Researcher: A lone tryptophan stands out among the aliphatic and charged side chains of this mostly helical site. The target is a bacterial nitrile hydratase beta subunit-like N-terminal domain-containing protein, and the design is a 93-residue minibinder.

Target sequence: MPRVHDRGGRPDAGPIDRTERELSPWEKRVDALRGALGSRGLVRADELRRAIEALDPETYEKLSYYERWIAAIEALMIEKGLLTREEIDRKVREDDT

Starting binder: SWRQTLRNLAALLRPIAPDLGAVIAFSAEEPPDEPSPEERERVRRLLREGSPEEALRSYLLGLGVSEEEFERFRREHPRIAELFIDIMEEAAR

This is the structural model for those sequences.
């Protein structure tokens, strides 16, 4: 029986849940990368929120909060033409060899 | 793993945003949650030998960040520099 999150009351991108724990070092790195890209206008806060919301439901459900940020930044870089799917796939293949 | 994804993404962004080289190089580094014993000792040594800012500088230069990249980074992103120092201090514990 699915709960209807539209009545849950919390914004889906709320940072308030961070008060429960300190960010791990890798989460801090993700935040830093996002902030630097934001300072260049490459990743705006509203764009990041939209890209997170645009993730397919299966991906969204299996990723943690900061993993969603990484996926969204990747999607935005492709959308803006700064990276291509081929470049990303090639880098992944290099790691698999 | 998504840590590897972050590392890959950072590496791909480096040529696109070279003025962010220090942030990108640090973000592409080994998973910060589990530094190797050698990396932990290196970070501890850097933190003992200088101020936190001097330790960050030495760390980034060791990753191939140029002096000019470091100076730009410190000037333009002082809050991120502080966050990276926090990460280094945590790794040294």
């Amino acid at each position: 029986m699915p709960r209807v999150h539209d009545r849950g009351g919390r914004p889906d991108a709320g940072p308030i849940d961070r008060t429960e724990r300190e960010l791990s070092p890798w989460e801090k790195r993700v935040d830093a990368l996002r902030g630097a890209l934001g300072s260049r206008g490459l990743v705006r806060a509203d764009e990041l929120r939209r890209a997170i919301e645009a993730l397919d439901p299966e991906t969204y459900e299996k990723l943690s909060y900061y993993e969603r940020w990484i996926a969204a930044i990747e999607a935005l870089m492709i959308e803006k033409g700064l990276l291509t799917r081929e470049e990303i796939d090639r880098k992944v293949r290099e790691d698999d060899t | 793993s998504w840590r590897q994804t972050l590392r890959n993404l950072a590496a791909l962004l480096r040529p696109i945003a070279p003025d962010l080289g220090a942030v990108i190089a640090f973000s592409a580094e080994e998973p910060p949650d589990e530094p190797s014993p050698e990396e932990r000792e290196r970070v501890r040594r850097l933190l003992r030998e200088g101020s936190p800012e001097e330790a960050l500088r030495s760390y980034l230069l060791g990753l191939g960040v140029s002096e000019e990249e470091f100076e730009r980074f410190r000037r333009e992103h002082p809050r991120i520099a502080e966050l990276f120092i926090d990460i280094m201090e945590e790794a040294a514990r």

Modeller: Every structure and outcome here is a computed prediction rather than a measurement. Each trial is compared with the template, the best design so far.

Researcher: The first trial makes D19Y and P32Y in the binder's loops. D19 forms a salt bridge with target R40, while P32 has no lasting contact. What happens?

Modeller: Predicted binding is far weaker, and the variant has no reliable placement on the target. Tyrosine cannot replace the charge pairing with R40, and losing proline may loosen a loop, so either change could be responsible.

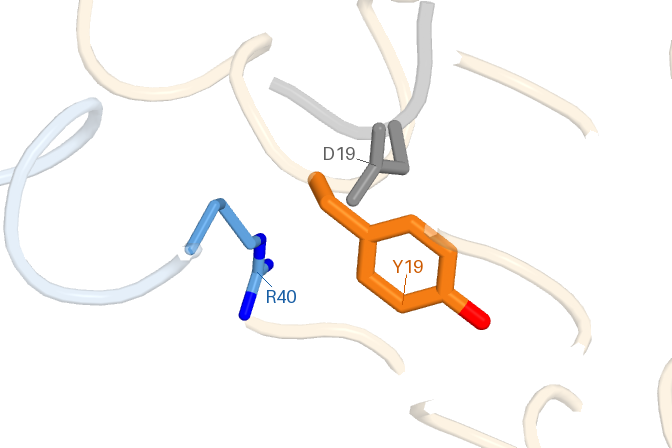
D19Y beside target R40, with the old side chain gray, the new one orange and target residues blue. Throughout, dashed lines are the polar contacts of just the one model drawn; only those that persist from model to model count as bonds in the text.

Researcher: What about L13V with I16R? In the binder's first helix, L13 rests against target L33, L37 and M77, and I16 against target L82 and L83.

Modeller: The pair comes out far behind in the prediction, with no dependable bound structure. Shortening one side chain and charging another probably suits this hydrophobic patch poorly.

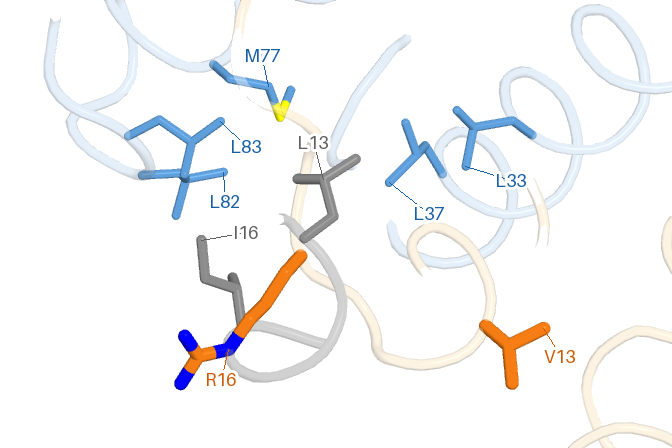
L13V and I16R laid onto the earlier pose, with target L33, L37, M77, L82 and L83.

Researcher: And S27I, in the binder's second helix? The serine only grazes target R29 and L33.

Modeller: It is predicted to bind far more weakly. No trustworthy pose emerges, so contacts cannot explain the result. Isoleucine may fit badly among the neighbours it has in this template.

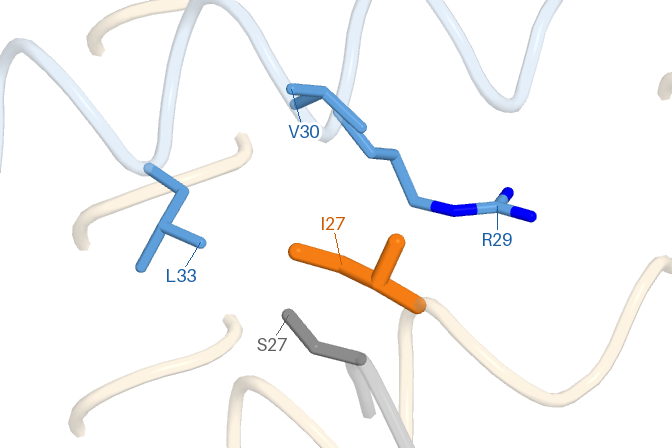
S27I with target R29, V30 and L33.

Researcher: Next, L12Q accompanies D19Y. Binder L12 lies against target L83, I88 and K91, and D19 pairs with target R40.

Modeller: Predicted binding is much weaker and the docking uncertain, so the starting design remains the template. A polar amide may be a poor partner for those hydrocarbon surfaces, but its effect cannot be separated from that of D19Y.

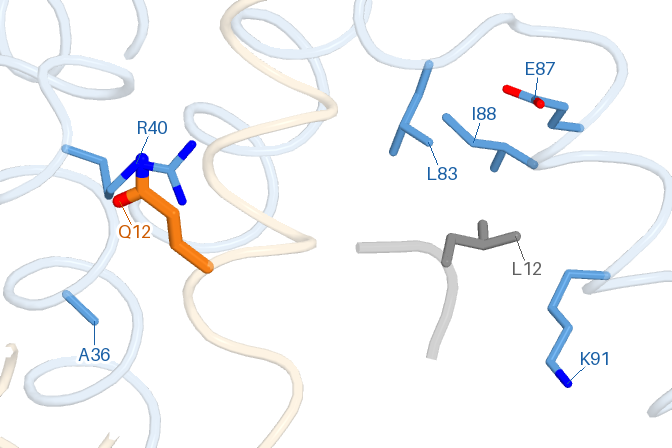
L12Q laid onto the earlier pose, with target L83, E87, I88 and K91 among the residues drawn.

Researcher: How does E30G fare? This binder loop glutamate just brushes target R29.

Modeller: It comes out far ahead in the prediction and becomes the template. The backbones of binder G30 and P31 now hydrogen-bond to R29. Binder L6 gains target W26 and binder L20 gains target L37, although binder W2 loses target A71 and binder N8 its hydrogen bond to target D95. Glycine probably lets the loop adopt a shape that presents its backbone to the arginine.

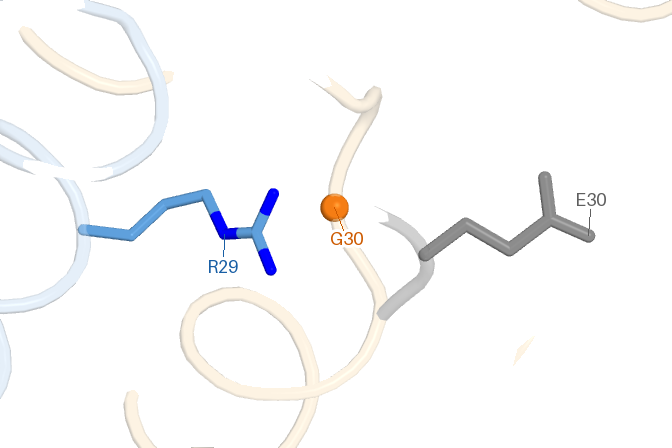
E30G near target R29, with the old binder laid onto the new pose.

Researcher: Then G30L replaces that glycine, whose backbone bonds to target R29.

Modeller: The variant is predicted to bind much more weakly. L30 keeps the backbone bond, but binder S27 loses a hydrogen bond to the backbone of R29, and binder E90 its salt bridge with target K28. With both glutamate and leucine behind glycine, backbone freedom seems to be what matters here.

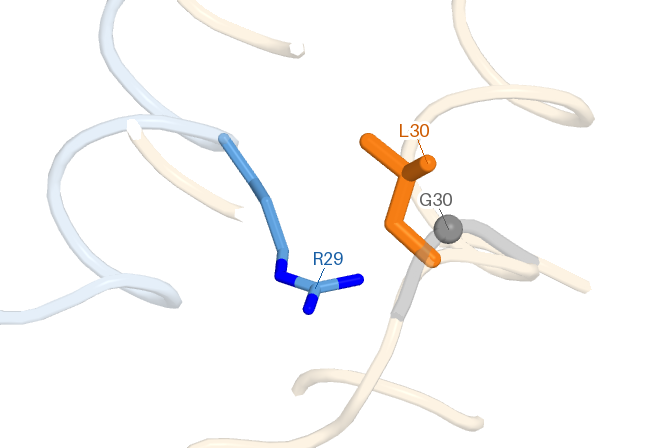
G30L beside target R29.

Researcher: What does L9Y do? This leucine in the binder's first helix touches target I73 and E74.

Modeller: Predicted binding is far weaker. Tyrosine keeps those contacts and adds hydrogen bonds to the backbone of target I70 and E74, yet binder L6 loses target W26 and binder L13 loses target L33. The larger ring may shift the helix, costing more than the new bonds return.

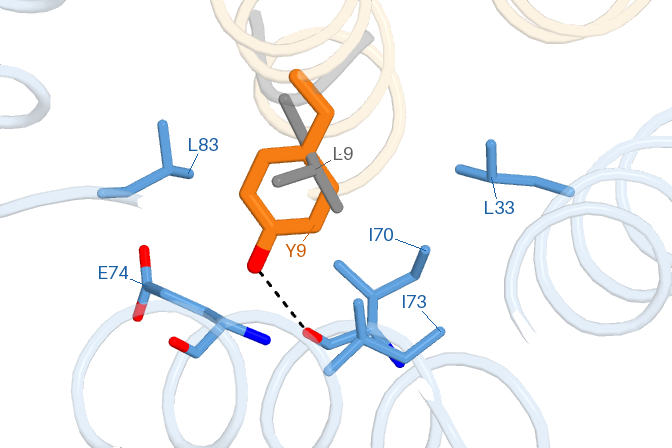
L9Y among target L33, I70, I73, E74 and L83.

Researcher: And A28M, in the binder's second helix? The alanine's backbone hydrogen-bonds to target R29.

Modeller: That comes out far behind in the prediction. Methionine makes no lasting target contact, and neighbouring binder S27 also loses its bond to the backbone of R29. The added bulk probably disturbs the arrangement around that arginine.

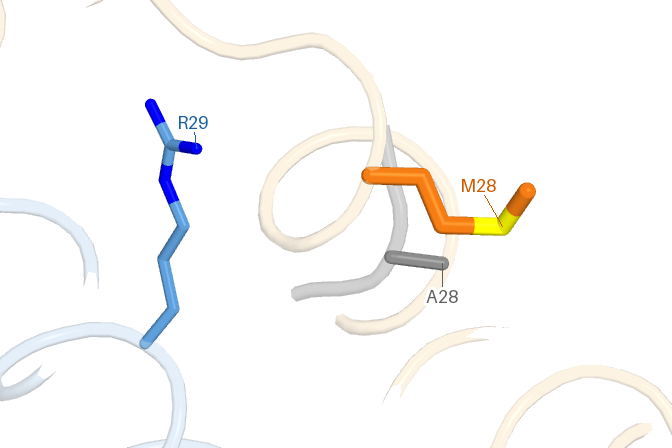
A28M near target R29.

Researcher: L20P alters a binder loop leucine that sits against target A36, L37 and R40. What follows?

Modeller: Predicted binding is much weaker, with no reliable pose. Proline lacks leucine's reach and restricts the backbone, so it may spoil both the packing and the loop's shape.

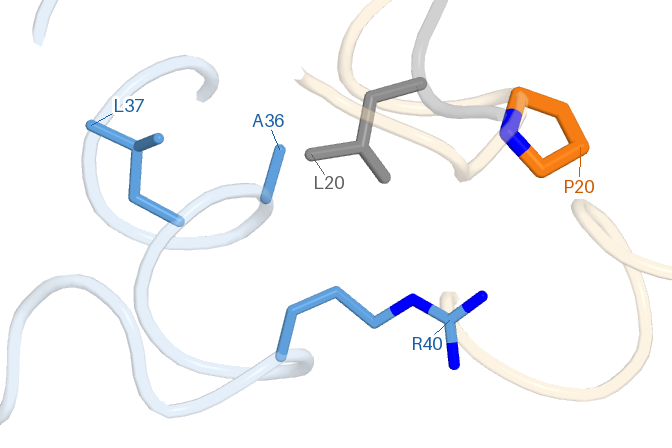
L20P with target A36, L37 and R40.

Researcher: What of L9G with D19H? Binder L9 contacts target I73 and E74, and D19 has its salt bridge to target R40.

Modeller: Together they fall far behind in the prediction, and the binder cannot be placed with confidence. Glycine removes a packing side chain and tends to destabilize helices, while histidine lacks the negative charge. Either could account for the loss.

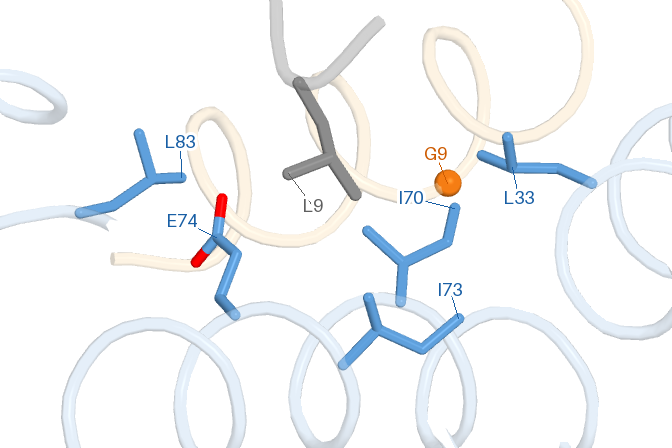
L9G laid onto the earlier pose, with target L33, I70, I73, E74 and L83.

Researcher: Now L13F. In this template, binder L13 meets target L33 and M77.

Modeller: It is predicted to bind far more weakly. Phenylalanine keeps target M77 and trades L33 for L37, while binder L6 slips off target W26 and binder S27 stops packing against target R29. The space seems sized for leucine, which also fits the earlier valine result, though that trial had a second change.

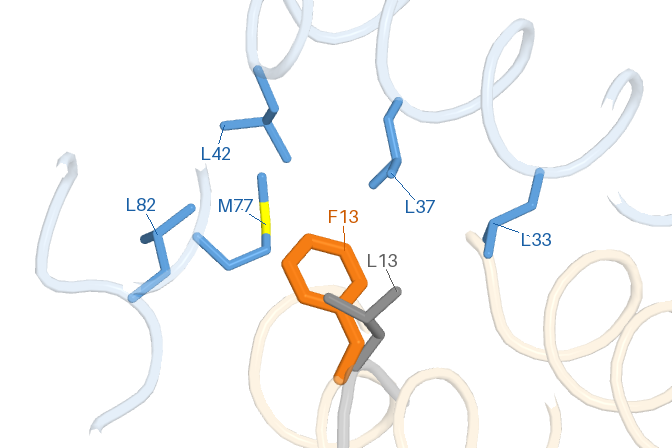
L13F among target L33, L37, L42, M77 and L82.

Researcher: How about I16V with A17L? Binder I16 leans on target L82 and L83, while A17, in the following loop, hardly reaches target L42.

Modeller: Predicted binding is stronger, and both changes enter the template. V16 only skims target L82, but L17 settles against target L42 and L82. Binder L13 exchanges target L33 for L83, and binder N8 regains its bond to target D95. Moving bulk into the loop may cover this hydrophobic patch better, although neither change is tested alone.

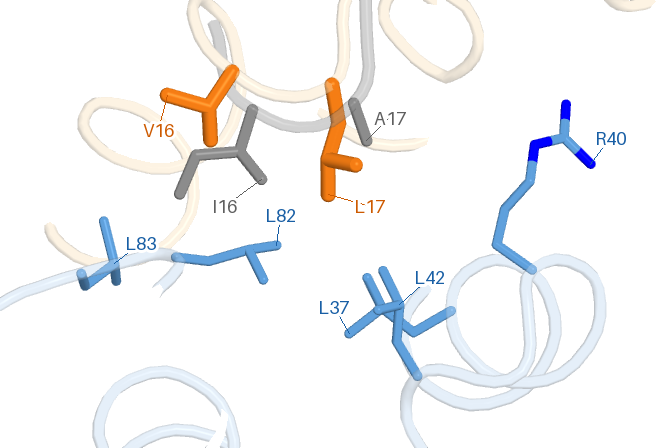
I16V and A17L with target L37, R40, L42, L82 and L83.

Researcher: Next come W2H and R72W. Binder W2 touches target W26, L63, E67, I70 and A71, whereas binder R72 has no persistent contact.

Modeller: The prediction is about level, so the template stays. H2 keeps only target L63 and E67, and W72 finds no steady partner. The large ring at position 2 appears less important than its broad contact suggests.

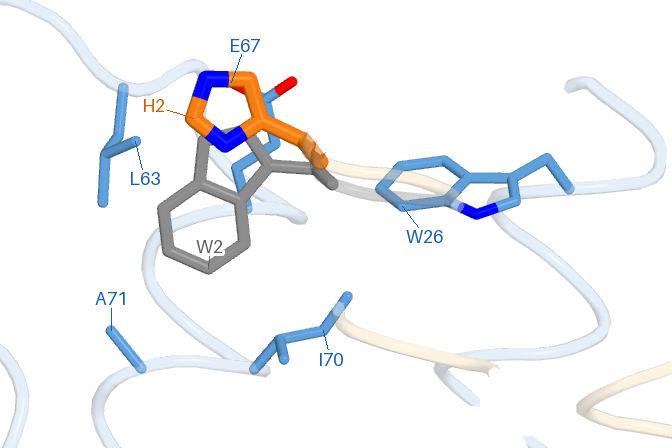
W2H with target W26, L63, E67, I70 and A71.

Researcher: And Q4R? This glutamine in the binder's first helix rests on target D95 and hydrogen-bonds to it.

Modeller: Predicted binding is essentially unchanged, and Q4 stays. Arginine still touches D95 but forms neither a hydrogen bond nor a salt bridge. The original bond may be worth little, perhaps because water competes for it.

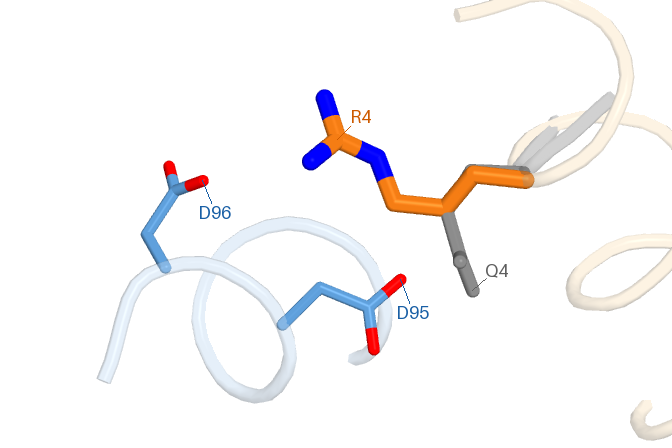
Q4R near target D95 and D96.

Researcher: What happens with I24L and S27I together in the binder's second helix? I24 lightly touches target L33, and S27 now lies against target R29 and hydrogen-bonds with it.

Modeller: This variant is predicted to bind more tightly and becomes the template. L24 still only grazes target L33, while I27 gives up the hydrogen bonds and nestles against target R29, A32 and L33. Binder L6 also gains target R29 and V30. S27I alone falls far behind in the starting design, so its fit probably depends on I24L, the changes carried forward since, or both.

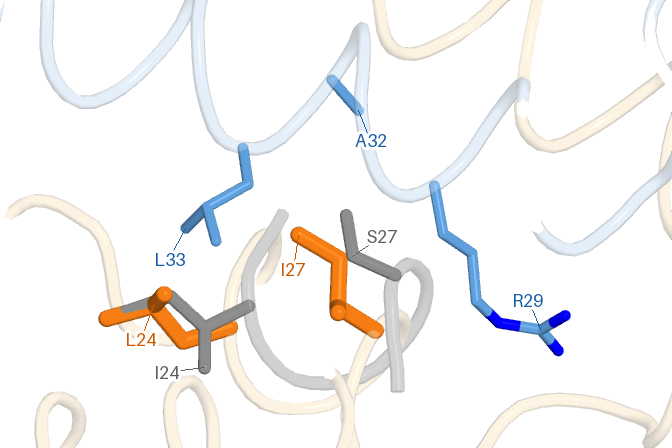
I24L and S27I with target R29, A32 and L33.

Researcher: Consider W2V with R7W. Binder W2 now covers target L63, E67, I70 and A71, and binder R7 has no stable partner on the target.

Modeller: They come out about even in the prediction, and neither is kept. V2 retains all those contacts except A71, W7 reaches target R29, and binder R3 gains a salt bridge with target E67. Binder D33 loses its bond to the backbone of target W26, so gains and losses may cancel.

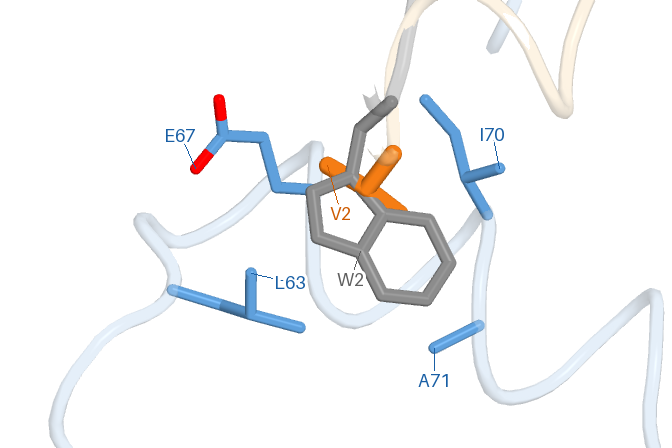
W2V with target L63, E67, I70 and A71.

Researcher: And W2L with D33E? W2 has those same partners, while binder loop residue D33 sits against target P25 and W26 and bonds to the backbone of W26.

Modeller: Predicted binding is about the same, leaving the template in place. L2 touches target L63, E67 and I70, and E33 reproduces the aspartate's contacts. Both positions seem to tolerate a difference in size.

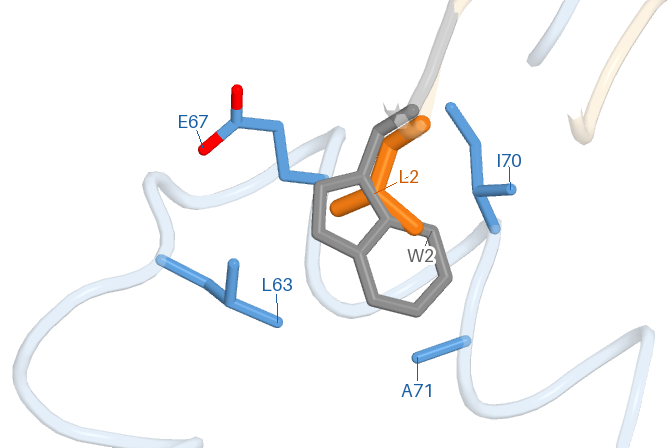
W2L with target L63, E67, I70 and A71.

Researcher: Which design is best overall?

Modeller: The one carrying I16V, A17L, I24L, S27I and E30G. It comes out far ahead of the start in the prediction, with a confidently modelled interface.

Final binder: SWRQTLRNLAALLRPVLPDLGAVLAFIAEGPPDEPSPEERERVRRLLREGSPEEALRSYLLGLGVSEEEFERFRREHPRIAELFIDIMEEAAR

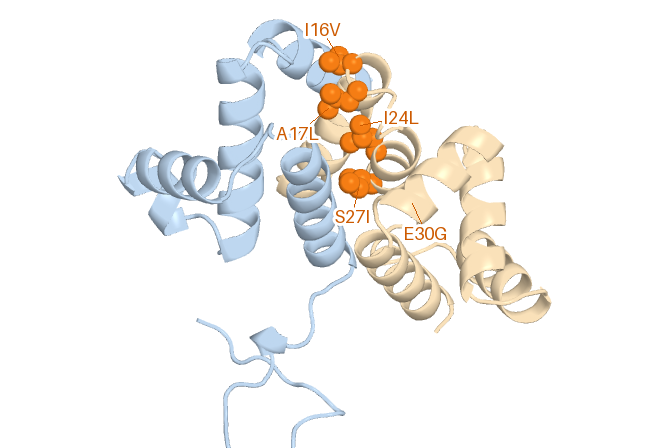
The final complex, with the target pale blue, the binder pale orange and side chains that differ from the start as orange spheres.

Researcher: So what does this target want from a binder?

Modeller: The predictions favor aliphatic side chains of matching size along its hydrophobic surface. That means binder leucines at 9, 12 and 13 against target E74, M77, L83 and I88, binder V16 and L17 over target L42 and L82, and binder L20 on target A36 and R40. Binder D19 is worth keeping opposite R40, though it is never changed alone.

Around target R29, they favor glycine at binder position 30, with the loop backbone supplying hydrogen bonds, and a small alanine at 28. In that setting, leucine at 24 and isoleucine at 27 are favored together. Binder positions 2, 4 and 33 accept the substitutions tried, while the sixth helix, which contacts target P25, K28 and A32, is untested.

The predictions argue against aromatic rings at binder positions 9 and 13, bulk at 28 and 30, and proline at 20. Less certainly, because the evidence comes from paired changes, they disfavor shrinking 9 or 13 and placing polar or charged side chains at 12 or 16.